Researcher: The target is an RmlC-like cupin from Pleosporales, possibly one domain of a larger protein: MARPIVLSARAIQNMPEESFPSTTPGGNVTWRTLLSSPSTPSTALTTGLARCAAQGGQLKCHRHSHPEIYYIVSGQGVVSIKGVERAVGKGDVVFIPGDAVHGVRNDDEGEELVWLYVFAADGFGEVVYQFCGEGAGKARL

The starting binder is a nanobody: QVQLQESGGGLVQPGGSLRLSCAASGTSVLSPYLGWYRQAPGKERELVASISYGGSTKYAESVEGRFTISRDNVKNTLYLQMNSLKPEDTAMYYCRDFIFDSWGQGTQVTVSS

Folding the sequences together gives this model.
């Protein structure tokens, strides 16, 4: 039986950030995994907060089988989905179909781009990232 | 439910060292995010350090370079190595599981000559 969880913004701010290993061509995006099996009871949903720093912060081109939703918490930037770029900003919702190639970048000079991501998966470990290009690796987060 | 129990506090002279431990029970899986907080008399509880499952860390500015947080995911144990202790480090120290918002009962650290 899954337990109810409320995470305060102050608690989230006090969590360290995660990043891709240097051998992974995922870019310099960072994130915090908030709800994910096995750490939280199985929920059929996995969510976290991702951040791209100003001046070129990036989640590089990739795909995964699970569909995904972003909610833009703060800042502004660009989301690419299936080769189409769209500007995004605070309050925007993005839907990424399963296997759609996508990426995020923040070209703003001073503000970071922050978004909540949600996968329709029990845990982040079930989501296999396939990065674009020859020699690209796979990652589980 | 998850229960957290701190140990390793005590009285130590300025410049000394202590190692705090926090053992988790009631679960086979530790939270991806754990941390140490402290509360001095008359002050609010403040973050000292936090650590992710993968080993990424965050430190309060006042302790960076002197304290080291670590975790042993096999033993379900969180540690805080405290070196170069100062009187202002005197506080009750608590460990926290960020996901389930669970806290230990605390262990007292007193730095005094």
């Amino acid at each position: 039986m899954a337990r109810p969880i409320v995470l305060s913004a102050r608690a989230i701010q006090n969590m360290p950030e995660e990043s891709f290993p240097s051998t992974t061509p995922g870019g310099n995006v960072t994130w915090r995994t908030l709800l994910s099996s096995p750490s939280t009871p199985s929920t059929a949903l996995t969510t976290g907060l991702a951040r791209c720093a100003a001046q070129g912060g990036q989640l590089k081109c990739h795909r995964h089988s699970h569909p995904e939703i972003y909610y833009i918490v703060s800042g502004q930037g660009v989301v690419s989905i299936k080769g189409v770029e769209r500007a995004v900003g605070k309050g925007d919702v993005v839907f990424i179909p399963g296997d759609a190639v996508h990426g995020v970048r923040n070209d703003d000079e001073g503000e970071e781009l922050v978004w909540l991501y949600v996968f329709a998966a029990d845990g982040f470990g079930e989501v296999v990232y396939q990065f674009c290009g020859e020699g690209a690796g796979k990652a589980r987060l | 439910q998850v229960q957290l129990q701190e140990s390793g506090g005590g009285l130590v002279q300025p410049g000394g060292s202590l190692r705090l431990s926090c053992a988790a029970s009631g679960t086979s899986v530790l939270s991806p995010y754990l941390g140490w907080y402290r509360q001095a008399p008359g002050k609010e509880r403040e973050l000292v350090a936090s650590i992710s499952y993968g080993g990424s860390t965050k430190y309060a500015e006042s302790v960076e370079g002197r304290f080291t947080i670590s975790r042993d995911n096999v033993k379900n144990t969180l540690y805080l190595q405290m070196n170069s202790l100062k009187p202002e480090d005197t506080a009750m120290y608590y460990c926290r599981d960020f996901i389930f918002d669970s806290w230990g009962q605390g262990t007292q650290v007193t730095v005094s000559s």

Where does it sit?

Modeller: It covers a target helix carrying N14, the following loop from M15 to S19, a strand around T33, a loop around S39, and N-terminal R3, I5 and L7. Numbering is sequential along each chain, with no antibody scheme. Every structure and effect here comes from computational prediction, not measurement. Each round is compared with the parent sequence, the best design up to then.

Researcher: In which direction do the binder mutations Y33→I, F98→N and I99→V shift affinity?

Modeller: Downward; predicted affinity drops sharply. Binder Y33 lies against target M15, P16 and R32 and hydrogen-bonds to the T33 backbone. Binder F98 covers target N14 and M15, while I99 meets target L7 and T40. The variant has no reliable placement. Smaller side chains may leave this surface uncovered, but the blame cannot be divided.

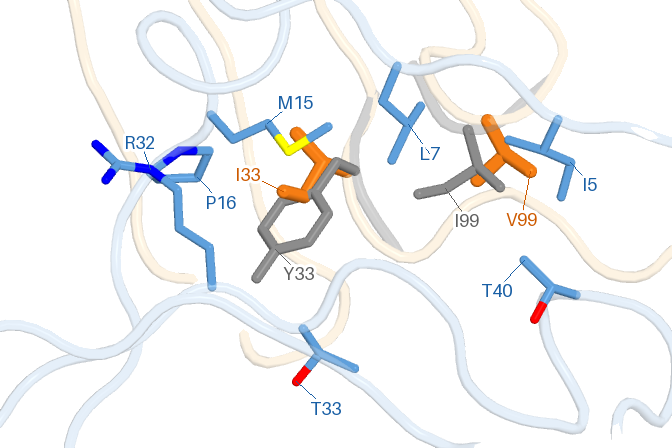
I99→V and Y33→I overlaid on the parent's pose, with old side chains gray, new ones orange, and target residues including L7, M15 and T33 blue. In every panel, a dashed line is a polar contact in that particular model; the text follows the consensus of the predictions, so the two can differ.

Researcher: Rate T57→M as positive, negative or null for affinity.

Modeller: Negative, by prediction. Binder T57, in CDR2, only grazes target P16, yet methionine leaves the docking uncertain. So marginal a contact does not explain the loss.

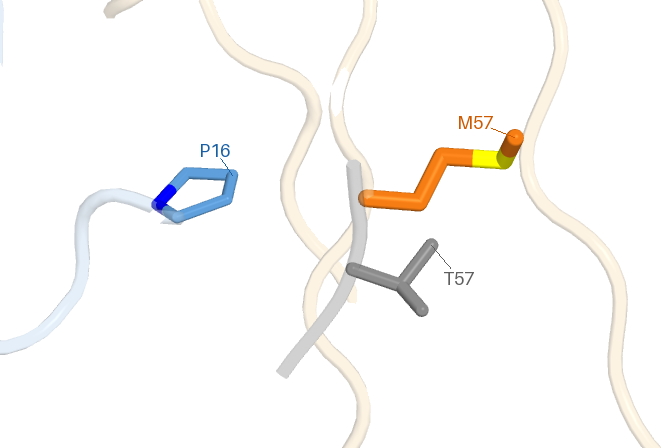
T57→M beside target P16.

Researcher: Consider L30→N, Y33→Q and S52→N. Do they raise, lower or preserve binding?

Modeller: They lower predicted binding greatly, and no clear pose emerges. In the parent sequence, binder L30 brushes target S39 and binder S52 hydrogen-bonds to target E18. Losing the binder's Y33 ring over target M15 and P16 is a plausible cause, though not isolated here.

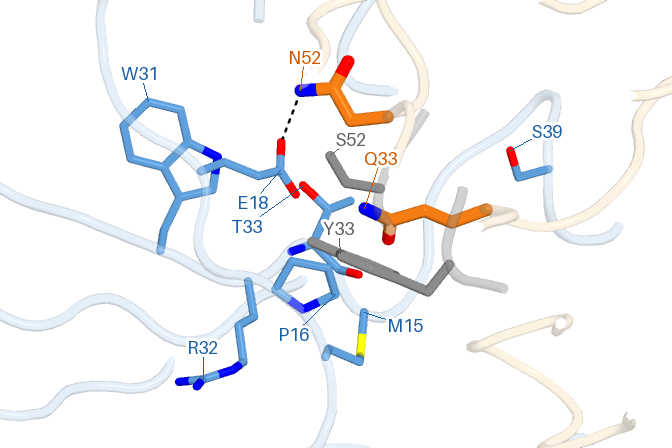
Y33→Q and S52→N with target M15, P16, E18 and T33.

Researcher: How would T57→I change the interaction?

Modeller: It is expected to weaken it. The faint contact with target P16 gives way to an unresolved pose. Both replacements here are larger and lack a hydroxyl, so threonine's size or polarity may suit CDR2 itself.

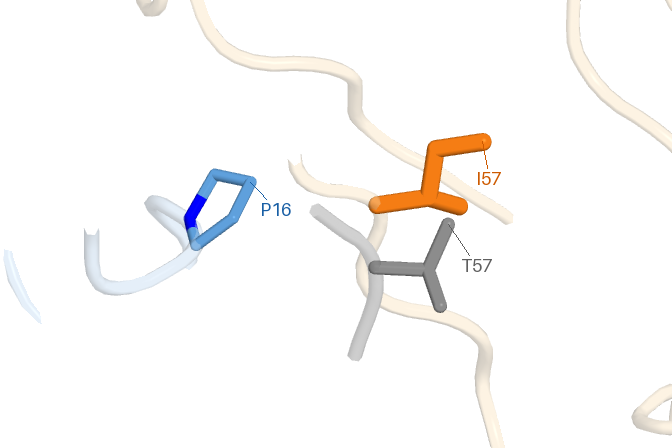
T57→I beside target P16.

Researcher: If the binder carried I51→E, would binding get stronger?

Modeller: No, modelled binding is much weaker, with no dependable pose. Binder I51 hardly reaches target P16. This position usually faces a nanobody's core, so a buried charge may disturb CDR2.

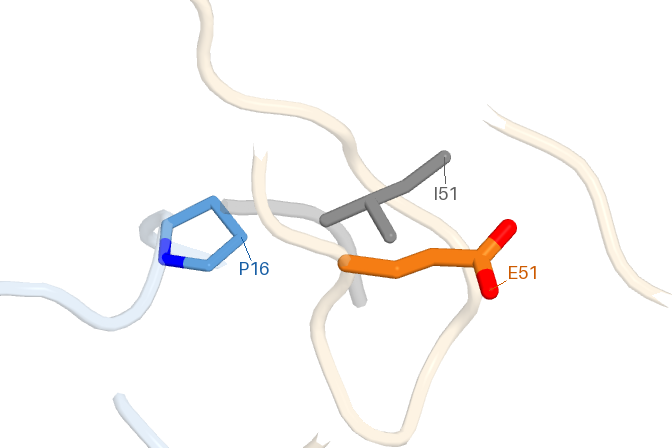
I51→E near target P16.

Researcher: Which way do F98→V and I99→W move affinity?

Modeller: Steeply downward, as computed, and the docking becomes unclear. In CDR3, valine removes the ring covering target N14 and M15, while tryptophan adds bulk near target L7 and T40. Either could spoil the fit.

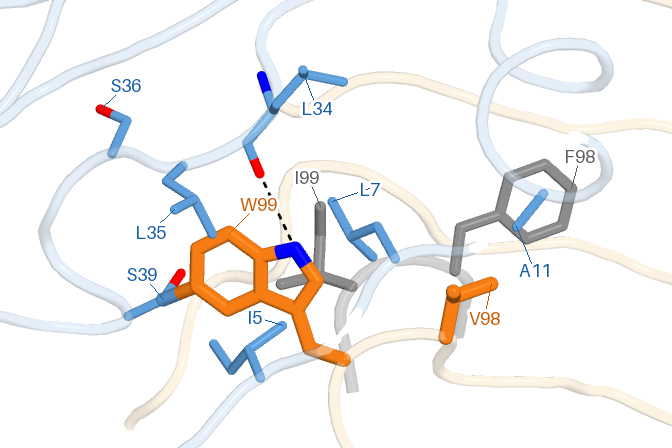
I99→W and F98→V with target I5, L7, A11 and L34.

Researcher: Are S50→V, I51→V and S52→E positive, negative or null?

Modeller: Strongly negative in the prediction, with no settled pose. Binder S50 hydrogen-bonds to the target's N14 backbone and S52 to its E18, while I51 skims its P16. Valine lacks serine's hydroxyl, and glutamate would bring negative charge toward E18, so both polar links may suffer.

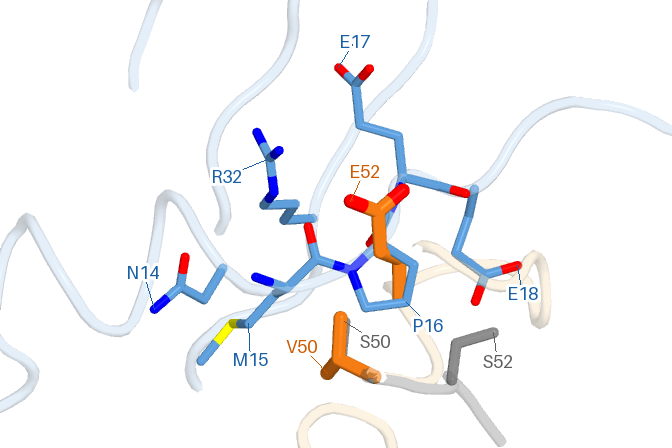
S52→E and S50→V overlaid on the parent's pose, with target N14, P16 and E18.

Researcher: Do P32→L and F100→Y raise, lower or preserve binding?

Modeller: They raise predicted binding, and both enter the parent sequence. Binder L32 touches target S39 more lightly than proline does, and Y100 keeps an aromatic ring against target R3 and I5. Binder S31 now meets target P38, and S52 meets target P16. Target E18 hydrogen-bonds to binder Y33 instead of S52 and S56. The gain may reflect this resettling, and neither mutation can take sole credit.

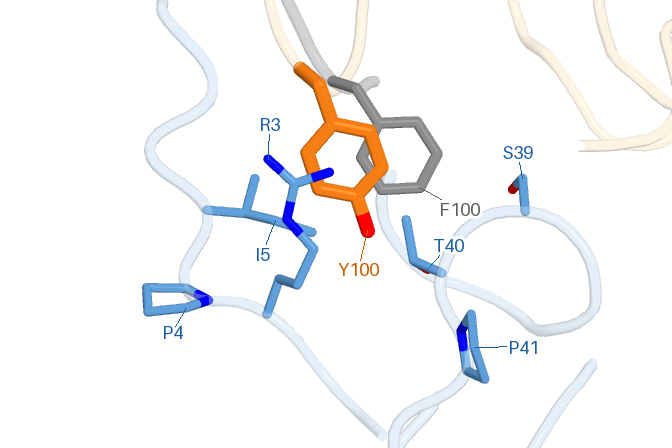
F100→Y with target R3, I5 and S39.

Researcher: How would I99→W alone change the interaction?

Modeller: It would weaken it severely, according to the prediction. Binder I99 nestles among target I5, L7 and T40, whereas tryptophan yields no trustworthy pose. This largely nonpolar patch probably lacks room for the double ring.

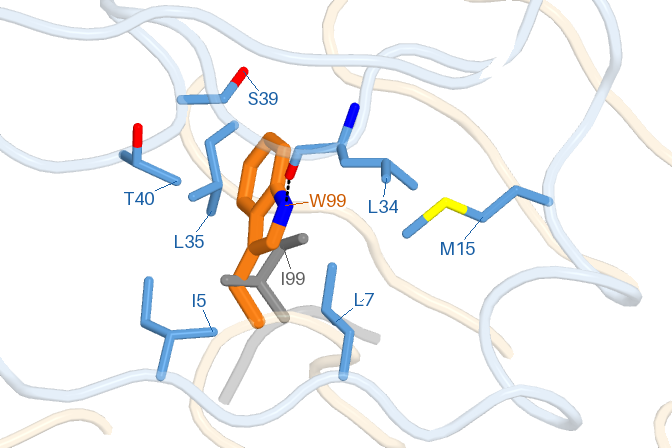
I99→W with target I5, L7 and T40.

Researcher: Would F98→K make binding stronger?

Modeller: No, expected binding is far weaker and the placement doubtful. Binder F98 rests on target A11, N14 and M15. A flexible, charged lysine is probably a poor substitute for a flat, nonpolar face there.

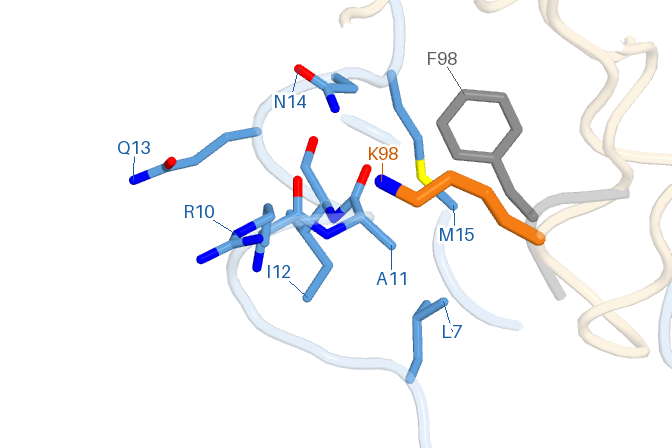
F98→K overlaid on the parent's pose, with target A11, N14 and M15.

Researcher: Predict the direction for S52→P.

Modeller: Downward; computed affinity falls a long way. Binder S52 sits against target P16, and the variant has no convincing pose. Proline removes the hydroxyl and constrains the backbone, which may distort CDR2.

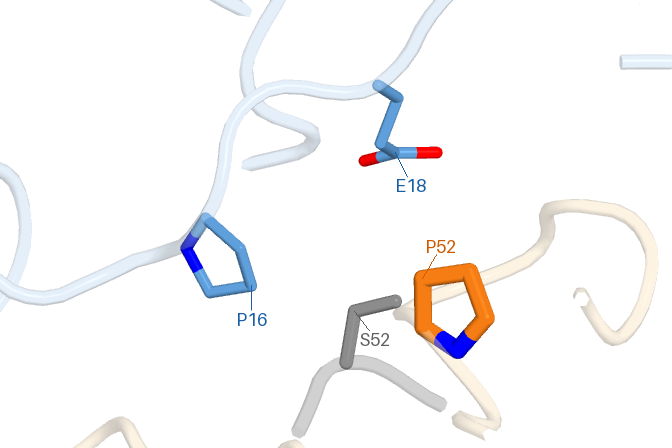
S52→P with target P16 and E18.

Researcher: Rate Y53→M, K58→A and Y100→H together.

Modeller: Very negative, as modelled, with the docking undetermined. Binder Y53 contacts target T33, K58 lies along target N14 and P16, and Y100 meets target R3 and I5. Alanine removes a positive charge near target R32, but lost packing may outweigh any relief from repulsion.

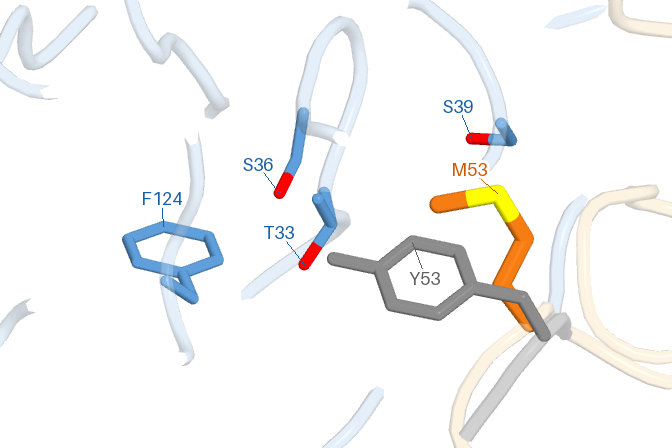
Y53→M overlaid on the parent's pose, with target T33, S36 and S39.

Researcher: Consider Y33→F. Does it raise, lower or preserve binding?

Modeller: It lowers predicted binding. Tyrosine covers target M15, P16 and T33 and hydrogen-bonds to E18 and the T33 backbone. Phenylalanine makes neither bond and rests on target N14 and M15. Binder F98 loses target M15, and binder K58 trades packing against target N14 for a bond to the Q13 backbone. The hydroxyl appears to hold the ring in register.

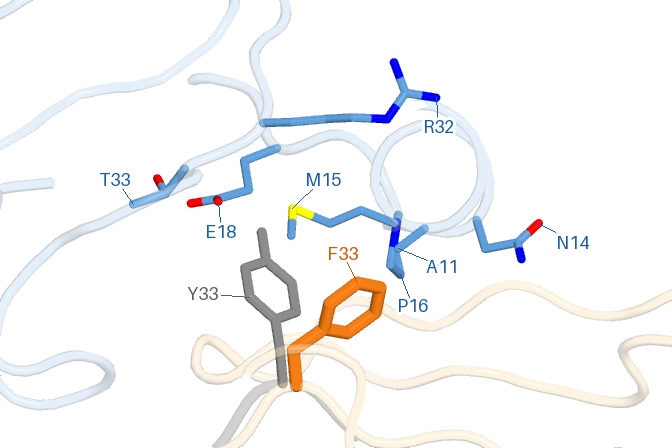
Y33→F with target N14, M15, E18 and T33.

Researcher: How would Y33→G change things?

Modeller: It would weaken the modelled interaction drastically, leaving no credible pose. Glycine loses the hydroxyl and also the ring over target M15 and P16. Since phenylalanine fares less badly, the ring probably contributes in its own right.

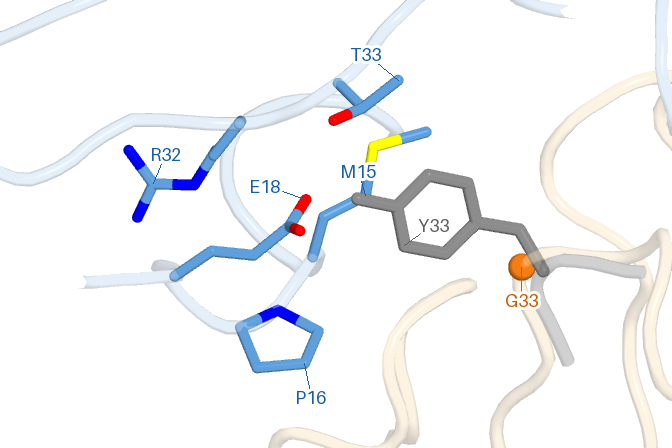
Y33→G with target M15, P16 and T33.

Researcher: With V29→T, would binding get stronger?

Modeller: Yes, it is predicted to, and T29 joins the parent sequence. Valine at this CDR1 position has no consistent contact, while threonine just reaches target S39. Binder L32 settles onto S39 too, but binder S31, S52 and I99 lose their packing against target P38, P16 and T40, respectively. A polar side chain may suit this edge, though these mixed changes don't clearly explain the gain.

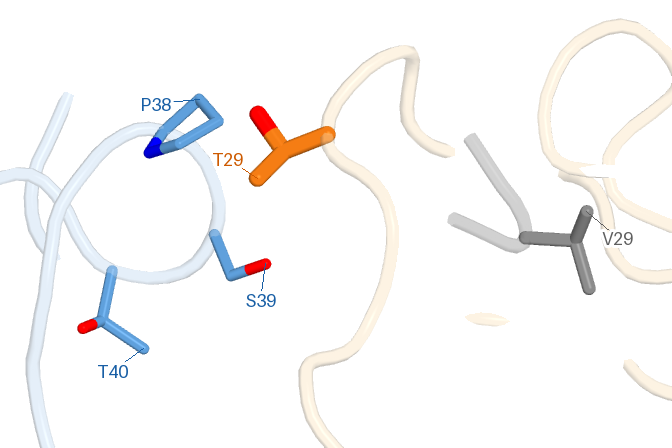
V29→T in an overlay of the two binders, with target P38, S39 and T40.

Researcher: Which way do S28→G, L32→Y and S56→A shift affinity?

Modeller: Neither way; predicted affinity is about the same, so the parent sequence stays. Binder position 28 still makes no lasting contact. Binder L32 contacts target T33, L34 and S39, whereas tyrosine contacts T33 and hydrogen-bonds to E18. Binder A56 keeps target P16, and binder Y33 and S52 gain packing against target R32 and E18, respectively. New contacts need not mean a net gain.

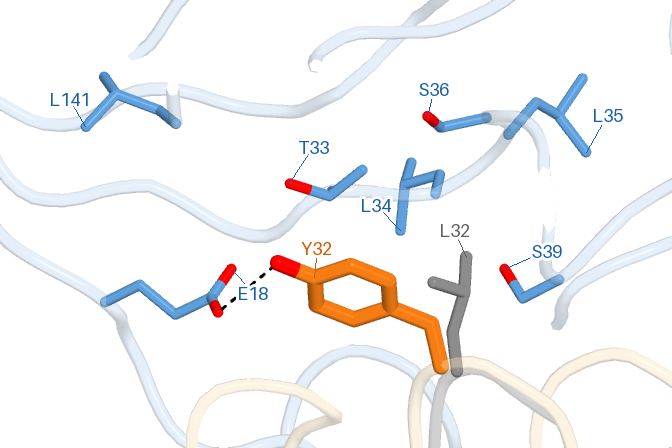
L32→Y with target E18, T33, L34 and S39.

Researcher: Rate G26→L, K58→Y and Y100→L.

Modeller: Heavily negative for computed affinity, with no well-defined pose. Binder G26 has no regular partner, but K58 lines target N14 and P16, and Y100 meets target I5 and hydrogen-bonds to the S39 backbone. Leucine's side chain cannot make that bond, and tyrosine at 58 may crowd the site; their effects cannot be separated.

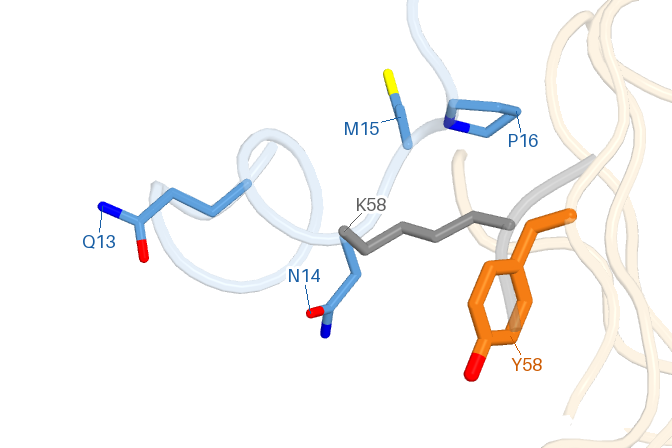
K58→Y with target Q13, N14, M15 and P16.

Researcher: Do S28→T, L30→M and G54→R raise, lower or preserve binding?

Modeller: They raise expected binding, and all are kept. Binder position 28 stays off the interface, and position 30 still only brushes target S39. Where glycine has no stable contact, binder R54 lies against target E18 and forms a salt bridge with it. That charge pairing is the likeliest explanation, although no variant isolates it.

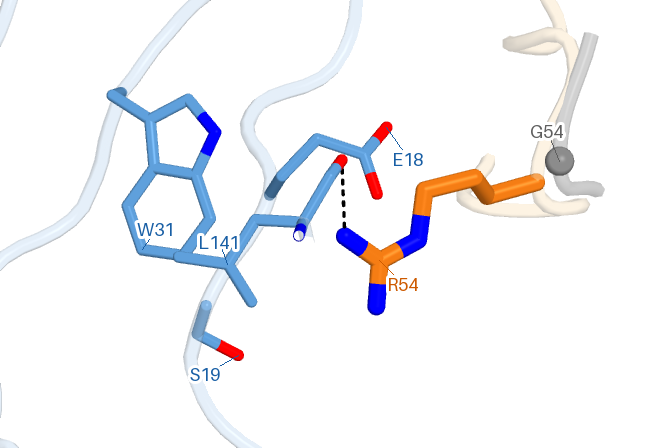
G54→R with target E18, S19 and W31.

Researcher: Which design is best overall?

Modeller: The one carrying S28→T, V29→T, L30→M, P32→L, G54→R and F100→Y. It has a confidently modelled interface and is predicted to bind far better than the start: QVQLQESGGGLVQPGGSLRLSCAASGTTTMSLYLGWYRQAPGKERELVASISYRGSTKYAESVEGRFTISRDNVKNTLYLQMNSLKPEDTAMYYCRDFIYDSWGQGTQVTVSS

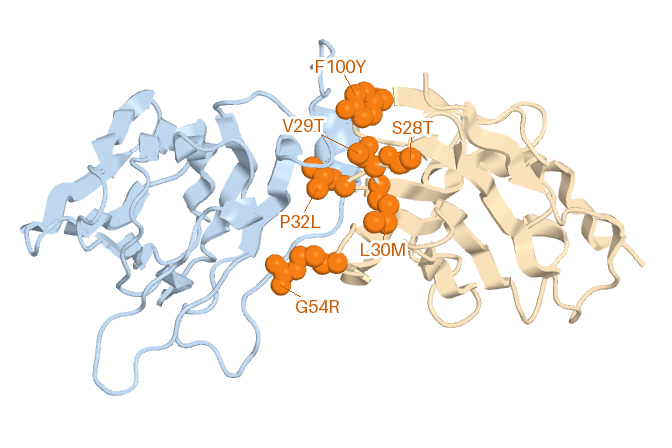
The final complex, with the target pale blue, the binder pale orange and side chains that differ from the start as orange spheres.

Researcher: What does this target want from a binder?

Modeller: The predictions favor aromatic cover over the target's N14 to P16 stretch: tyrosine at binder 33, which also bonds to the target's T33 backbone, and phenylalanine at 98. Isoleucine at 99 suits target I5 and L7, and tyrosine at 100 reaches target R3, I5 and the S39 backbone.

Around that core, the favored design surrounds target N14 with binder Y37, L47, S50 and K58, though Y37 and L47 are never varied. It meets target E18 with small hydroxyl side chains at binder 52 and 56 and a positive charge at 54. The CDR1 edge is more permissive, with threonine preferred to valine at 29.

The predictions disfavor stripping the ring or hydroxyl from binder 33, lysine at 98, tryptophan at 99, glutamate at 51, proline at 52 and larger nonpolar residues at 57. Support for the choices at 50, 54, 58 and 100 is less direct, because those positions change only alongside others.